Editing an antibody against a Terrilactibacillus KTSC domain-containing protein

The starting design was an antibody Fv set against the loops, strands and helices of its target, a KTSC domain-containing protein from Terrilactibacillus. Every structure and binding effect described here was predicted by computation, and none was measured.

Target sequence: MVMNYTTFNRALSELTSFDTIGYDRKTMQLKVLFFDGSTKIFTEVAEKIIYEFLLTDDKENYYQTTLRQFPTL

Starting design: VH: QVQLQQSGPELVRPGASVKISCKASGYTFTYNNMNWVKQRPGQGLEWIGWIDPYDGETKYNEKFKGKATLTVDKSSSTAFMQLSSLTSEDSAVYFCATADGASSEYWGQGTTVTVSS VL: DIVMTQAAFSNPVTLGTSASISCRSSKSLEEINGIYYLYWYLQRPGQSPQLLIYRISNRASGVPDRFSGSGSGTDFALRISRVEAEDVGVYYCGQRGNNVLTFGTGTKLELK

This is the structural model for those sequences.
């Protein structure tokens, strides 16, 4: 498993629960690193969803309404 | 303004159970985990576990499995911790805590539980 | 299991001078993408704990710049420059690897 991690600028991303995600396109797994030190791994996340997330202005809302609905490990 | 308001002090007998509450306001309750922390008189902090209010997922410190049960009520934005089979070792102040962004963390005022024989 | 160890008392300090509080882990802390989830808290007498530092060296909102954190691997430190009376209390380190929070044993900051 090879995760490619991205850390966002909070002020530009409006993120309030996390600033770092990891994605592995081969496994379609998204890992979210929360500010409180917890992590979640979401499965069945198509790469197109990651691109949509990267382009949205309100990333926190996108996570809470869209990404959170994917199955978790 | 984020606020975590905990229920009042509890005086309970050994062997009983107690359920304490933590009511959240000023942020979206389902966005962040709620943590619970124990502090015995004159002692340090012990993490009990967290609950994700979105789906009820929990993680417990192994020491507290079977002792503590974490739940939430989304409609009232309230987290609960039940402690079972109480002993004198459970006498402590219990805190709830949550993050709101990377740079902010909010703690409840603490709930004192006293288990008297 | 990870154990986080701190001395029970700091060396006493004079107001306006610096203090350093150490935290040591029993194992090298987990690093994810160069990030250590090591945190520092202050509990003033009669109060709830307060977050000071997150992820080794980042100050929490409202925390004065006289607080700084450093470290890696198993050794971590909180430095307080220009100690003020309001800095008295117990300082805890905490690590948050593998969805587990482990607090250090706490260090009481004392003034001379």
């Amino acid at each position: 498993m090879v995760m490619n991690y991205t850390t966002f600028n909070r002020a530009l991303s409006e993120l309030t629960s996390f600033d770092t995600i990891g994605y592995d396109r081969k496994t379609m797994q998204l890992k979210v690193l929360f500010f409180d030190g917890s992590t979640k791994i979401f499965t069945e996340v198509a790469e197109k969803i990651i691109y949509e997330f990267l382009l949205t202005d309100d990333k926190e809302n996108y996570y809470q309404t869209t990404l959170r609905q994917f199955p978790t490990l | 303004q984020v606020q975590l308001q905990q229920s009042g002090p509890e005086l309970v007998r050994p062997g009983a159970s107690v359920k304490i509450s933590c009511k959240a306001s000023g942020y979206t309750f389902t966005y962040n985990n709620m943590n619970w922390v124990k502090q015995r008189p004159g002692q340090g902090l012990e993490w009990i576990g967290w609950i994700d209010p979105y789906d009820g997922e929990t993680k417990y410190n192994e020491k507290f499995k079977g002792k503590a049960t974490l739940t939430v009520d989304k409609s009232s934005s309230t987290a609960f911790m039940q402690l079972s089979s109480l002993t004198s070792e459970d006498s402590a102040v219990y805190f709830c805590a949550t993050a709101d962004g990377a740079s902010s963390e909010y703690w409840g005022q603490g709930t004192t539980v006293t288990v008297s024989s | 299991d990870i154990v986080m160890t701190q001395a029970a008392f700091s060396n006493p300090v004079t107001l306006g001078t610096s203090a350093s509080i150490s935290c040591r882990s029993s194992k090298s802390l987990e690093e994810i993408n160069g990030i250590y989830y090591l945190y520092w808290y202050l509990q003033r007498p009669g109060q709830s704990p307060q977050l000071l530092i997150y992820r080794i060296s980042n100050r929490a909102s409202g925390v004065p710049d006289r607080f700084s954190g450093s470290g890696s691997g198993t050794d971590f430190a909180l430095r307080i420059s220009r100690v003020e009376a309001e800095d008295v209390g117990v300082y805890y380190c905490g690590q948050r690897g593998n969805n587990v929070l482990t607090f250090g044993t706490g260090t009481k900051l004392e003034l001379k």

Antibody residues are marked HC (heavy chain) or LC (light chain), and unmarked residues belong to the target. Numbering is sequential along each chain.

The site centered on the target's F35 to S38 stretch. HC N33 hydrogen-bonded to D36 and S38, HC A102 rested on F35, and LC Y39 and LC R96 bonded to the backbone. Around this center, HC D52 formed salt bridges with K40 and R68, HC E57 with K40, and LC R55 with D19, while LC I32 lay against Y5 and L33. Each round edited the template, meaning the best design so far.

Round 1 made HC D55K in CDR-H2, where the aspartate only grazed K40. The charge reversal was predicted to be neutral, so the template stayed. The lysine bonded to the backbone of R68 and F70, and LC Y54 gained a hydrogen bond to R10. Such bonds may have done little more than replace bonds to water.

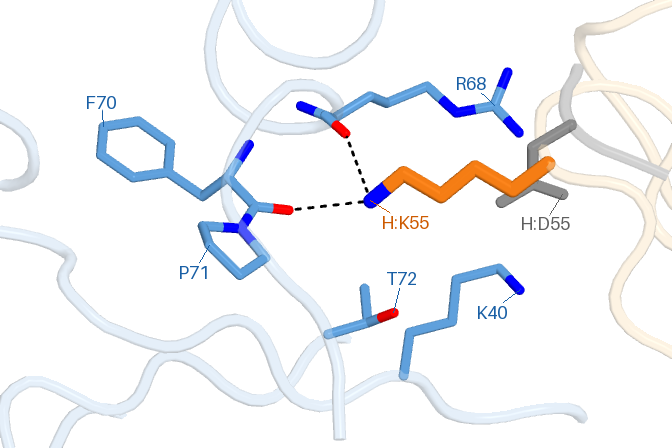
HC D55K near target K40, R68 and F70, with the old side chain gray, the new one orange and target residues blue. Each close-up shows one of several predicted models, with close polar atoms joined by dashes; the discussion ignores those that don't recur across predictions.

Round 2 tried HC N32H + HC D55N, replacing a CDR-H1 asparagine that brushed T16 and S17 along with the same aspartate near K40. The modelled interaction hardly changed, and the pair was left behind. The histidine settled against S17, HC N55 found no lasting partner, and LC Y39 gained a bond to the G37 backbone. Again, the charge at HC 55 seemed to matter little.

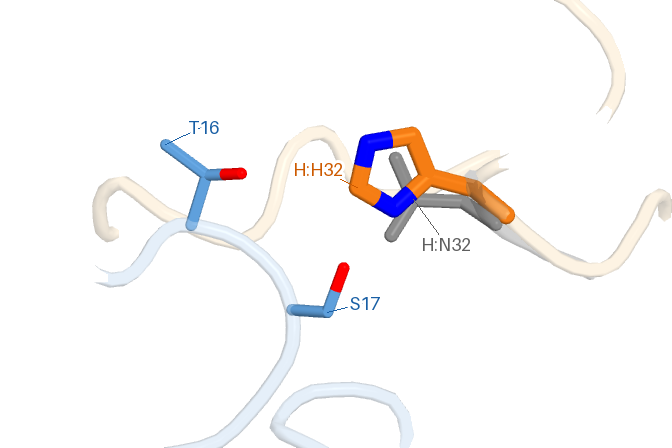
HC N32H beside target T16 and S17.

Round 3 introduced LC N33Y in CDR-L1, where the asparagine leaned on Y5. The edit was predicted to be tolerated, without a gain, and was not kept. Tyrosine preserved the packing and added a bond to the Y5 backbone, suggesting that extra contact here was worth little.

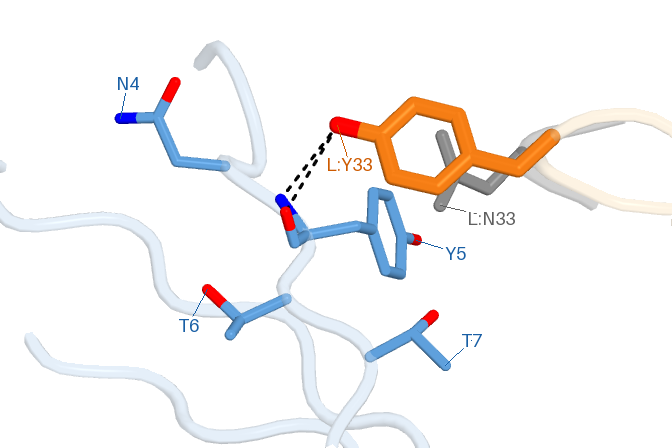
LC N33Y alongside target N4, Y5, T6 and T7.

In round 4, HC D100H replaced a CDR-H3 aspartate that scarcely reached T16. The modelled interaction got stronger, and this design became the template. The histidine packed against T16, and HC D55 formed a salt bridge with K40. A largely uncharged ring probably suited the threonine better than a carboxylate, which is costly to strip of water.

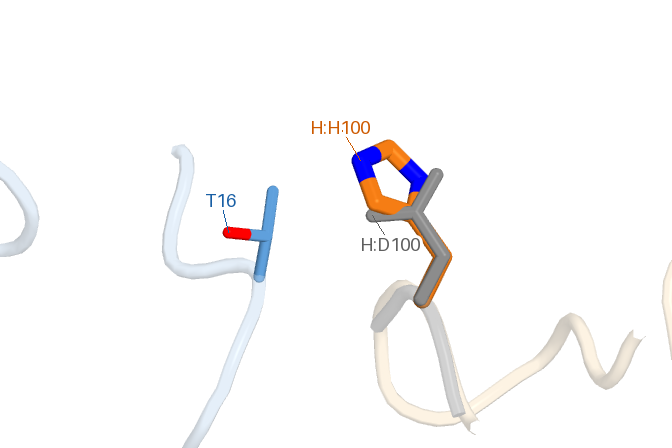
HC D100H next to target T16.

Round 5 made LC Y54G, removing a framework tyrosine with no persistent target contact. Its predicted effect was neutral, and the template stood. Glycine made no contact either. The HC D55 bridge to K40 and the LC N99 bond to T39 both disappeared, which suggested that neither was essential.

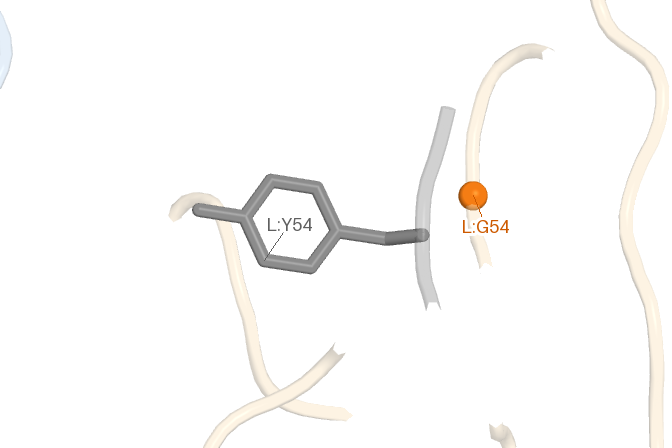
LC Y54G, with no target residue near enough to draw.

Round 6 placed HC S103Y in CDR-H3, where the serine had no regular partner on the target. This was computed to be unfavorable and was dropped. The tyrosine packed against R10 and hydrogen-bonded to it, but HC N33 lost its bond to D36 and HC D55 its bridge to K40. Accommodating the ring may have disturbed the center of the site.

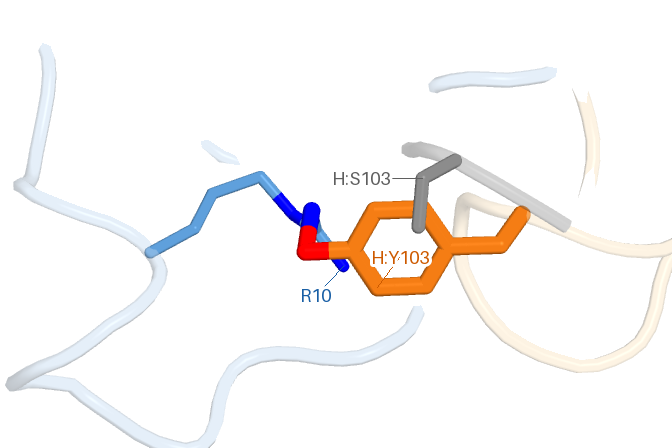
HC S103Y near target R10.

Round 7 combined LC E31A + LC I32L in CDR-L1. The glutamate had no consistent contact, while the isoleucine lay against Y5. Together the edits were predicted to be damaging, and neither was retained. Alanine remained unengaged, and leucine only skimmed Y5. The branching of isoleucine may have fitted that ring better, although the two edits were not tested separately.

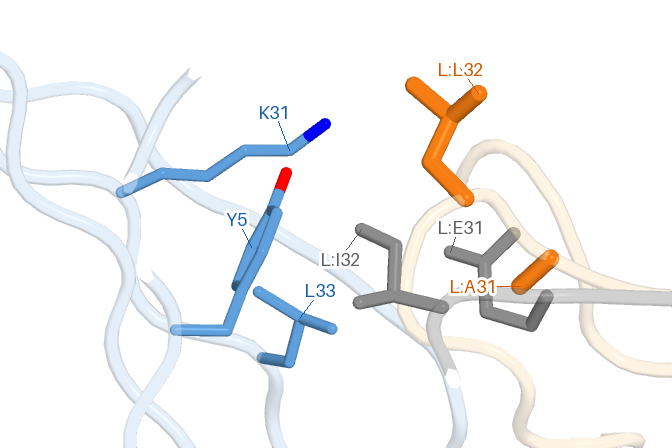
LC E31A + LC I32L with target Y5, K31 and L33.

Round 8 paired HC A102N + LC Y37R. The CDR-H3 alanine had nestled against R10 and F35, and the CDR-L1 tyrosine against G37. The modelled interaction got weaker, leaving the template unchanged. Asparagine held no stable contact, arginine lay on L33 instead of G37, and the HC D55 bridge was lost. Polar replacements probably suited this largely nonpolar patch poorly, but either edit could have been responsible.

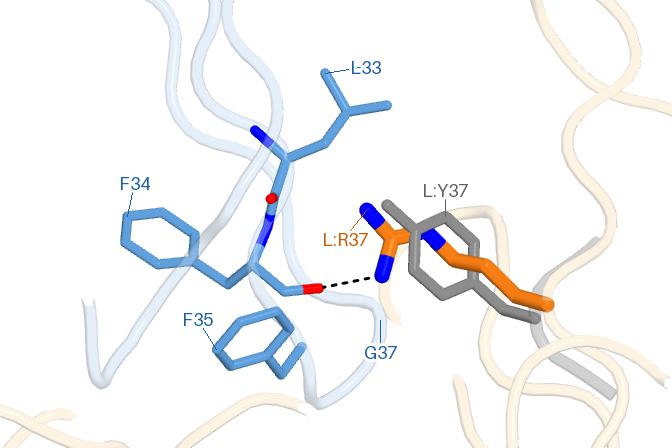
LC Y37R among target L33, F34, F35 and G37.

Round 9 tried LC Y37F + LC Y54G, changing the tyrosine on G37 and the unengaged framework tyrosine. The pair was predicted to be advantageous, and both edits entered the template. Phenylalanine covered L33 as well as G37, while glycine stayed out of contact. HC N32 gained a bond to the T16 backbone, as the HC D55 bridge and the LC N99 bond to T39 lapsed. Since LC Y54G alone had been neutral on the same template, the gain likely came from a more hydrophobic ring beside L33, though a joint effect remained possible.

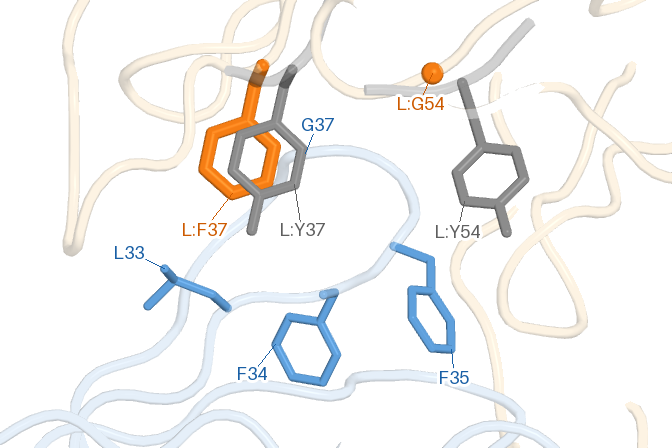
LC Y37F + LC Y54G with target L33, F34, F35 and G37.

Round 10 made HC G101E in CDR-H3, where glycine shared a backbone-to-backbone hydrogen bond with T16. Predicted to be deleterious, the edit was discarded. Glutamate kept that bond and packed against T16, but HC Y31 lost its packing on E60 and its backbone bond to Q64, and HC N32 let go of T16. Making room for a side chain may have displaced CDR-H1.

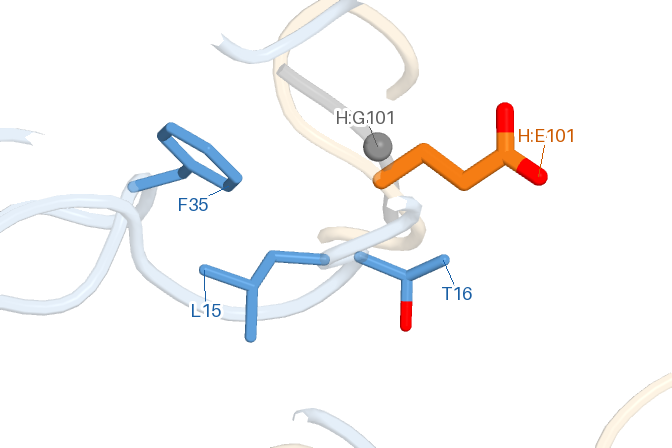
HC G101E beside target L15, T16 and F35.

Round 11 changed the same T16-bonded glycine with HC G101N. This too weakened the modelled interaction and was set aside. Asparagine touched T16, but the backbone bond was gone, as was the packing of HC H100. With a charged and a neutral replacement both faring poorly, the likeliest need was for glycine's small size or backbone freedom.

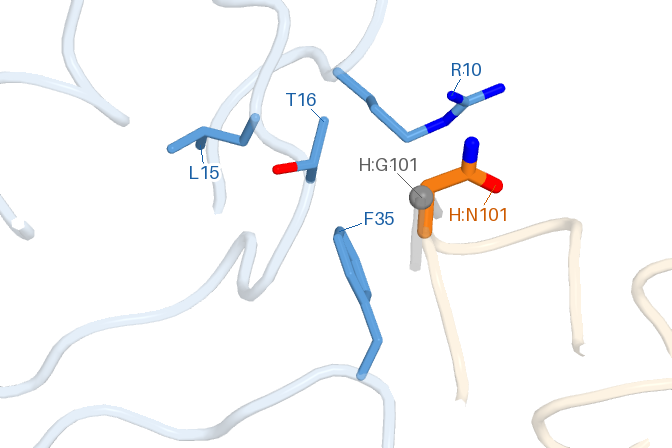
HC G101N beside target R10, L15, T16 and F35.

In round 12, LC I32E replaced the isoleucine lying on Y5 and L33. The result was computed to be unfavorable, so isoleucine stayed. Glutamate made only glancing contact with M3 and Y5, and the bonds from HC N32 to T16 and HC N33 to D36 were lost. As in round 7, this patch appeared to prefer a hydrophobic side chain of a particular shape.

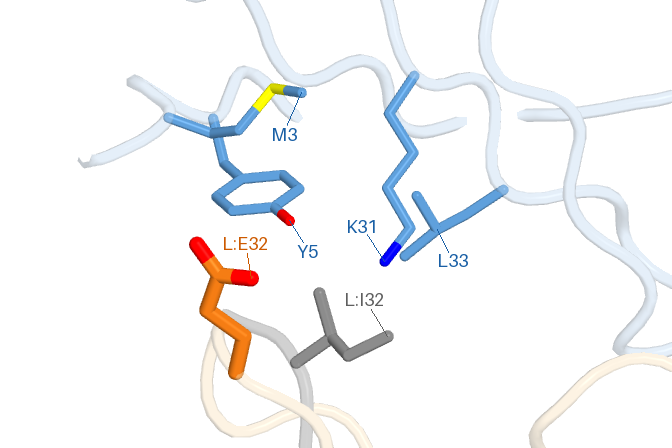
LC I32E near target M3, Y5, K31 and L33.

Round 13 tested LC Y39S + LC R55F. The CDR-L1 tyrosine had bonded to the F35 backbone, and the CDR-L2 arginine had paired with D19. The combination was predicted to be damaging and went no further. Serine made no dependable contact, while phenylalanine packed against F35 with no charge to offer D19. The new packing apparently could not repay the lost polar interactions, whose separate costs remained unknown.

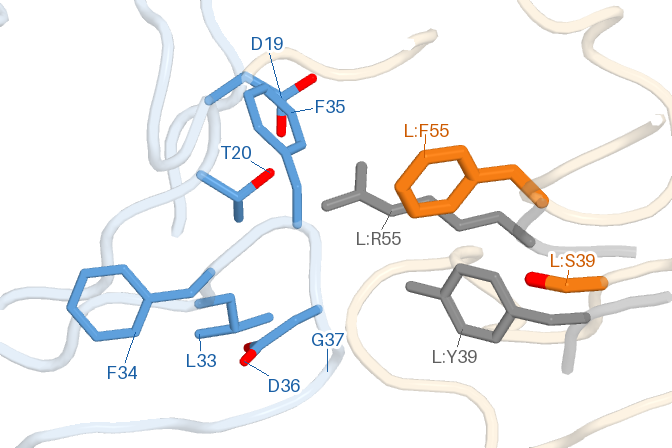
LC Y39S + LC R55F with target D19, T20, F35 and D36.

Round 14 introduced LC N33P, where the asparagine now touched Y5 and hydrogen-bonded to T7. Proline was predicted to be beneficial and joined the template, despite having no sustained target contact itself. Elsewhere, HC N35 gained a bond to D36, LC R96 to the F35 backbone, and the LC N99 backbone to that of G37. HC H100 and HC G101 lost their contacts with T16, and LC I32 left L33. Local contacts did not explain the gain; proline may have constrained CDR-L1 so that the antibody sat better on the central stretch.

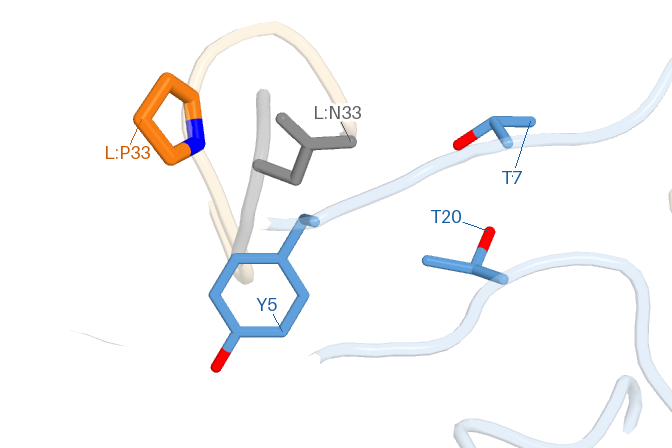
LC N33P near target Y5, T7 and T20.

Round 15 made HC Y31E + LC R96Y. The CDR-H1 tyrosine had lain against E60 and Q64, while the CDR-L3 arginine had bonded to the F35 backbone and rested on D36. The modelled interaction got far weaker, and the pair was rejected. Glutamate stayed on Q64 and bonded to T16, but put a negative charge close to E60. The new tyrosine spread over D36, G37 and S38. HC N33 and HC N35 lost their bonds to D36, and HC W50 lost its packing on S38. Restored CDR-H3 contacts with T16 and a bridge from LC E31 to K31 did not compensate. Repulsion at E60 and disruption around D36 were both plausible causes, and neither was isolated.

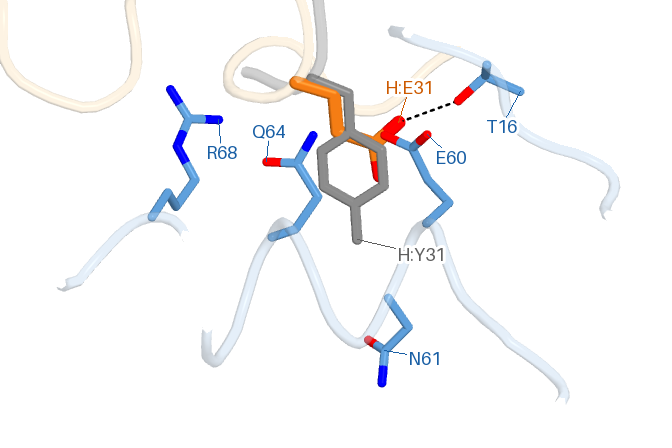
HC Y31E among target T16, E60, N61, Q64 and R68.

The best design came from round 14 and carried HC D100H + LC N33P + LC Y37F + LC Y54G. Its modelled interaction was far stronger than that of the starting design, and its interface was predicted with confidence.

Final design: VH: QVQLQQSGPELVRPGASVKISCKASGYTFTYNNMNWVKQRPGQGLEWIGWIDPYDGETKYNEKFKGKATLTVDKSSSTAFMQLSSLTSEDSAVYFCATAHGASSEYWGQGTTVTVSS VL: DIVMTQAAFSNPVTLGTSASISCRSSKSLEEIPGIYFLYWYLQRPGQSPQLLIGRISNRASGVPDRFSGSGSGTDFALRISRVEAEDVGVYYCGQRGNNVLTFGTGTKLELK

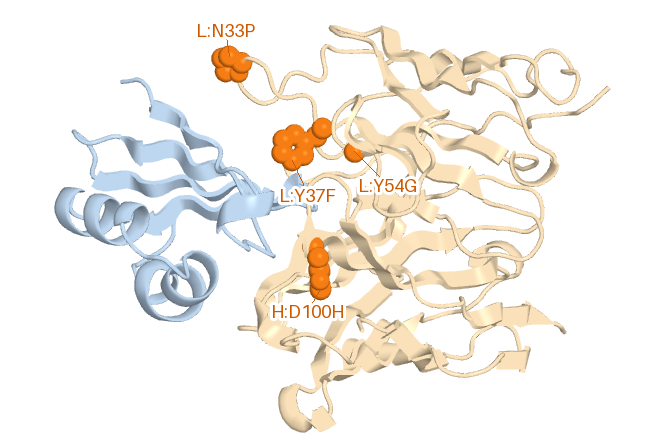
The final complex, with the target pale blue, the antibody pale orange and side chains that differ from the start as orange spheres.

Overall, the predictions favored a close hold on the target's F35 to S38 stretch. That meant hydrogen bonds to D36 from HC N33 and HC N35, bonds to the target backbone from LC R96 and LC N99, small HC A99 and HC A102 against F35, and aromatic HC W50 and LC F37 over S38 and G37. Around it, the best design kept complementary charges, with HC D52 and HC E57 facing the K40 and R68 patch and LC R55 facing D19, along with packing from HC Y31 on E60 and Q64 and from LC I32 on Y5. The predictions also favored histidine at HC 100, glycine at HC 101 and proline at LC 33, perhaps partly for loop shape. They argued against larger residues at HC 101 or HC 103, an acid at LC 32 and, less certainly, an acid facing E60. New contacts were a poor trade whenever they came at the expense of the heavy chain's hydrogen bonds to D36.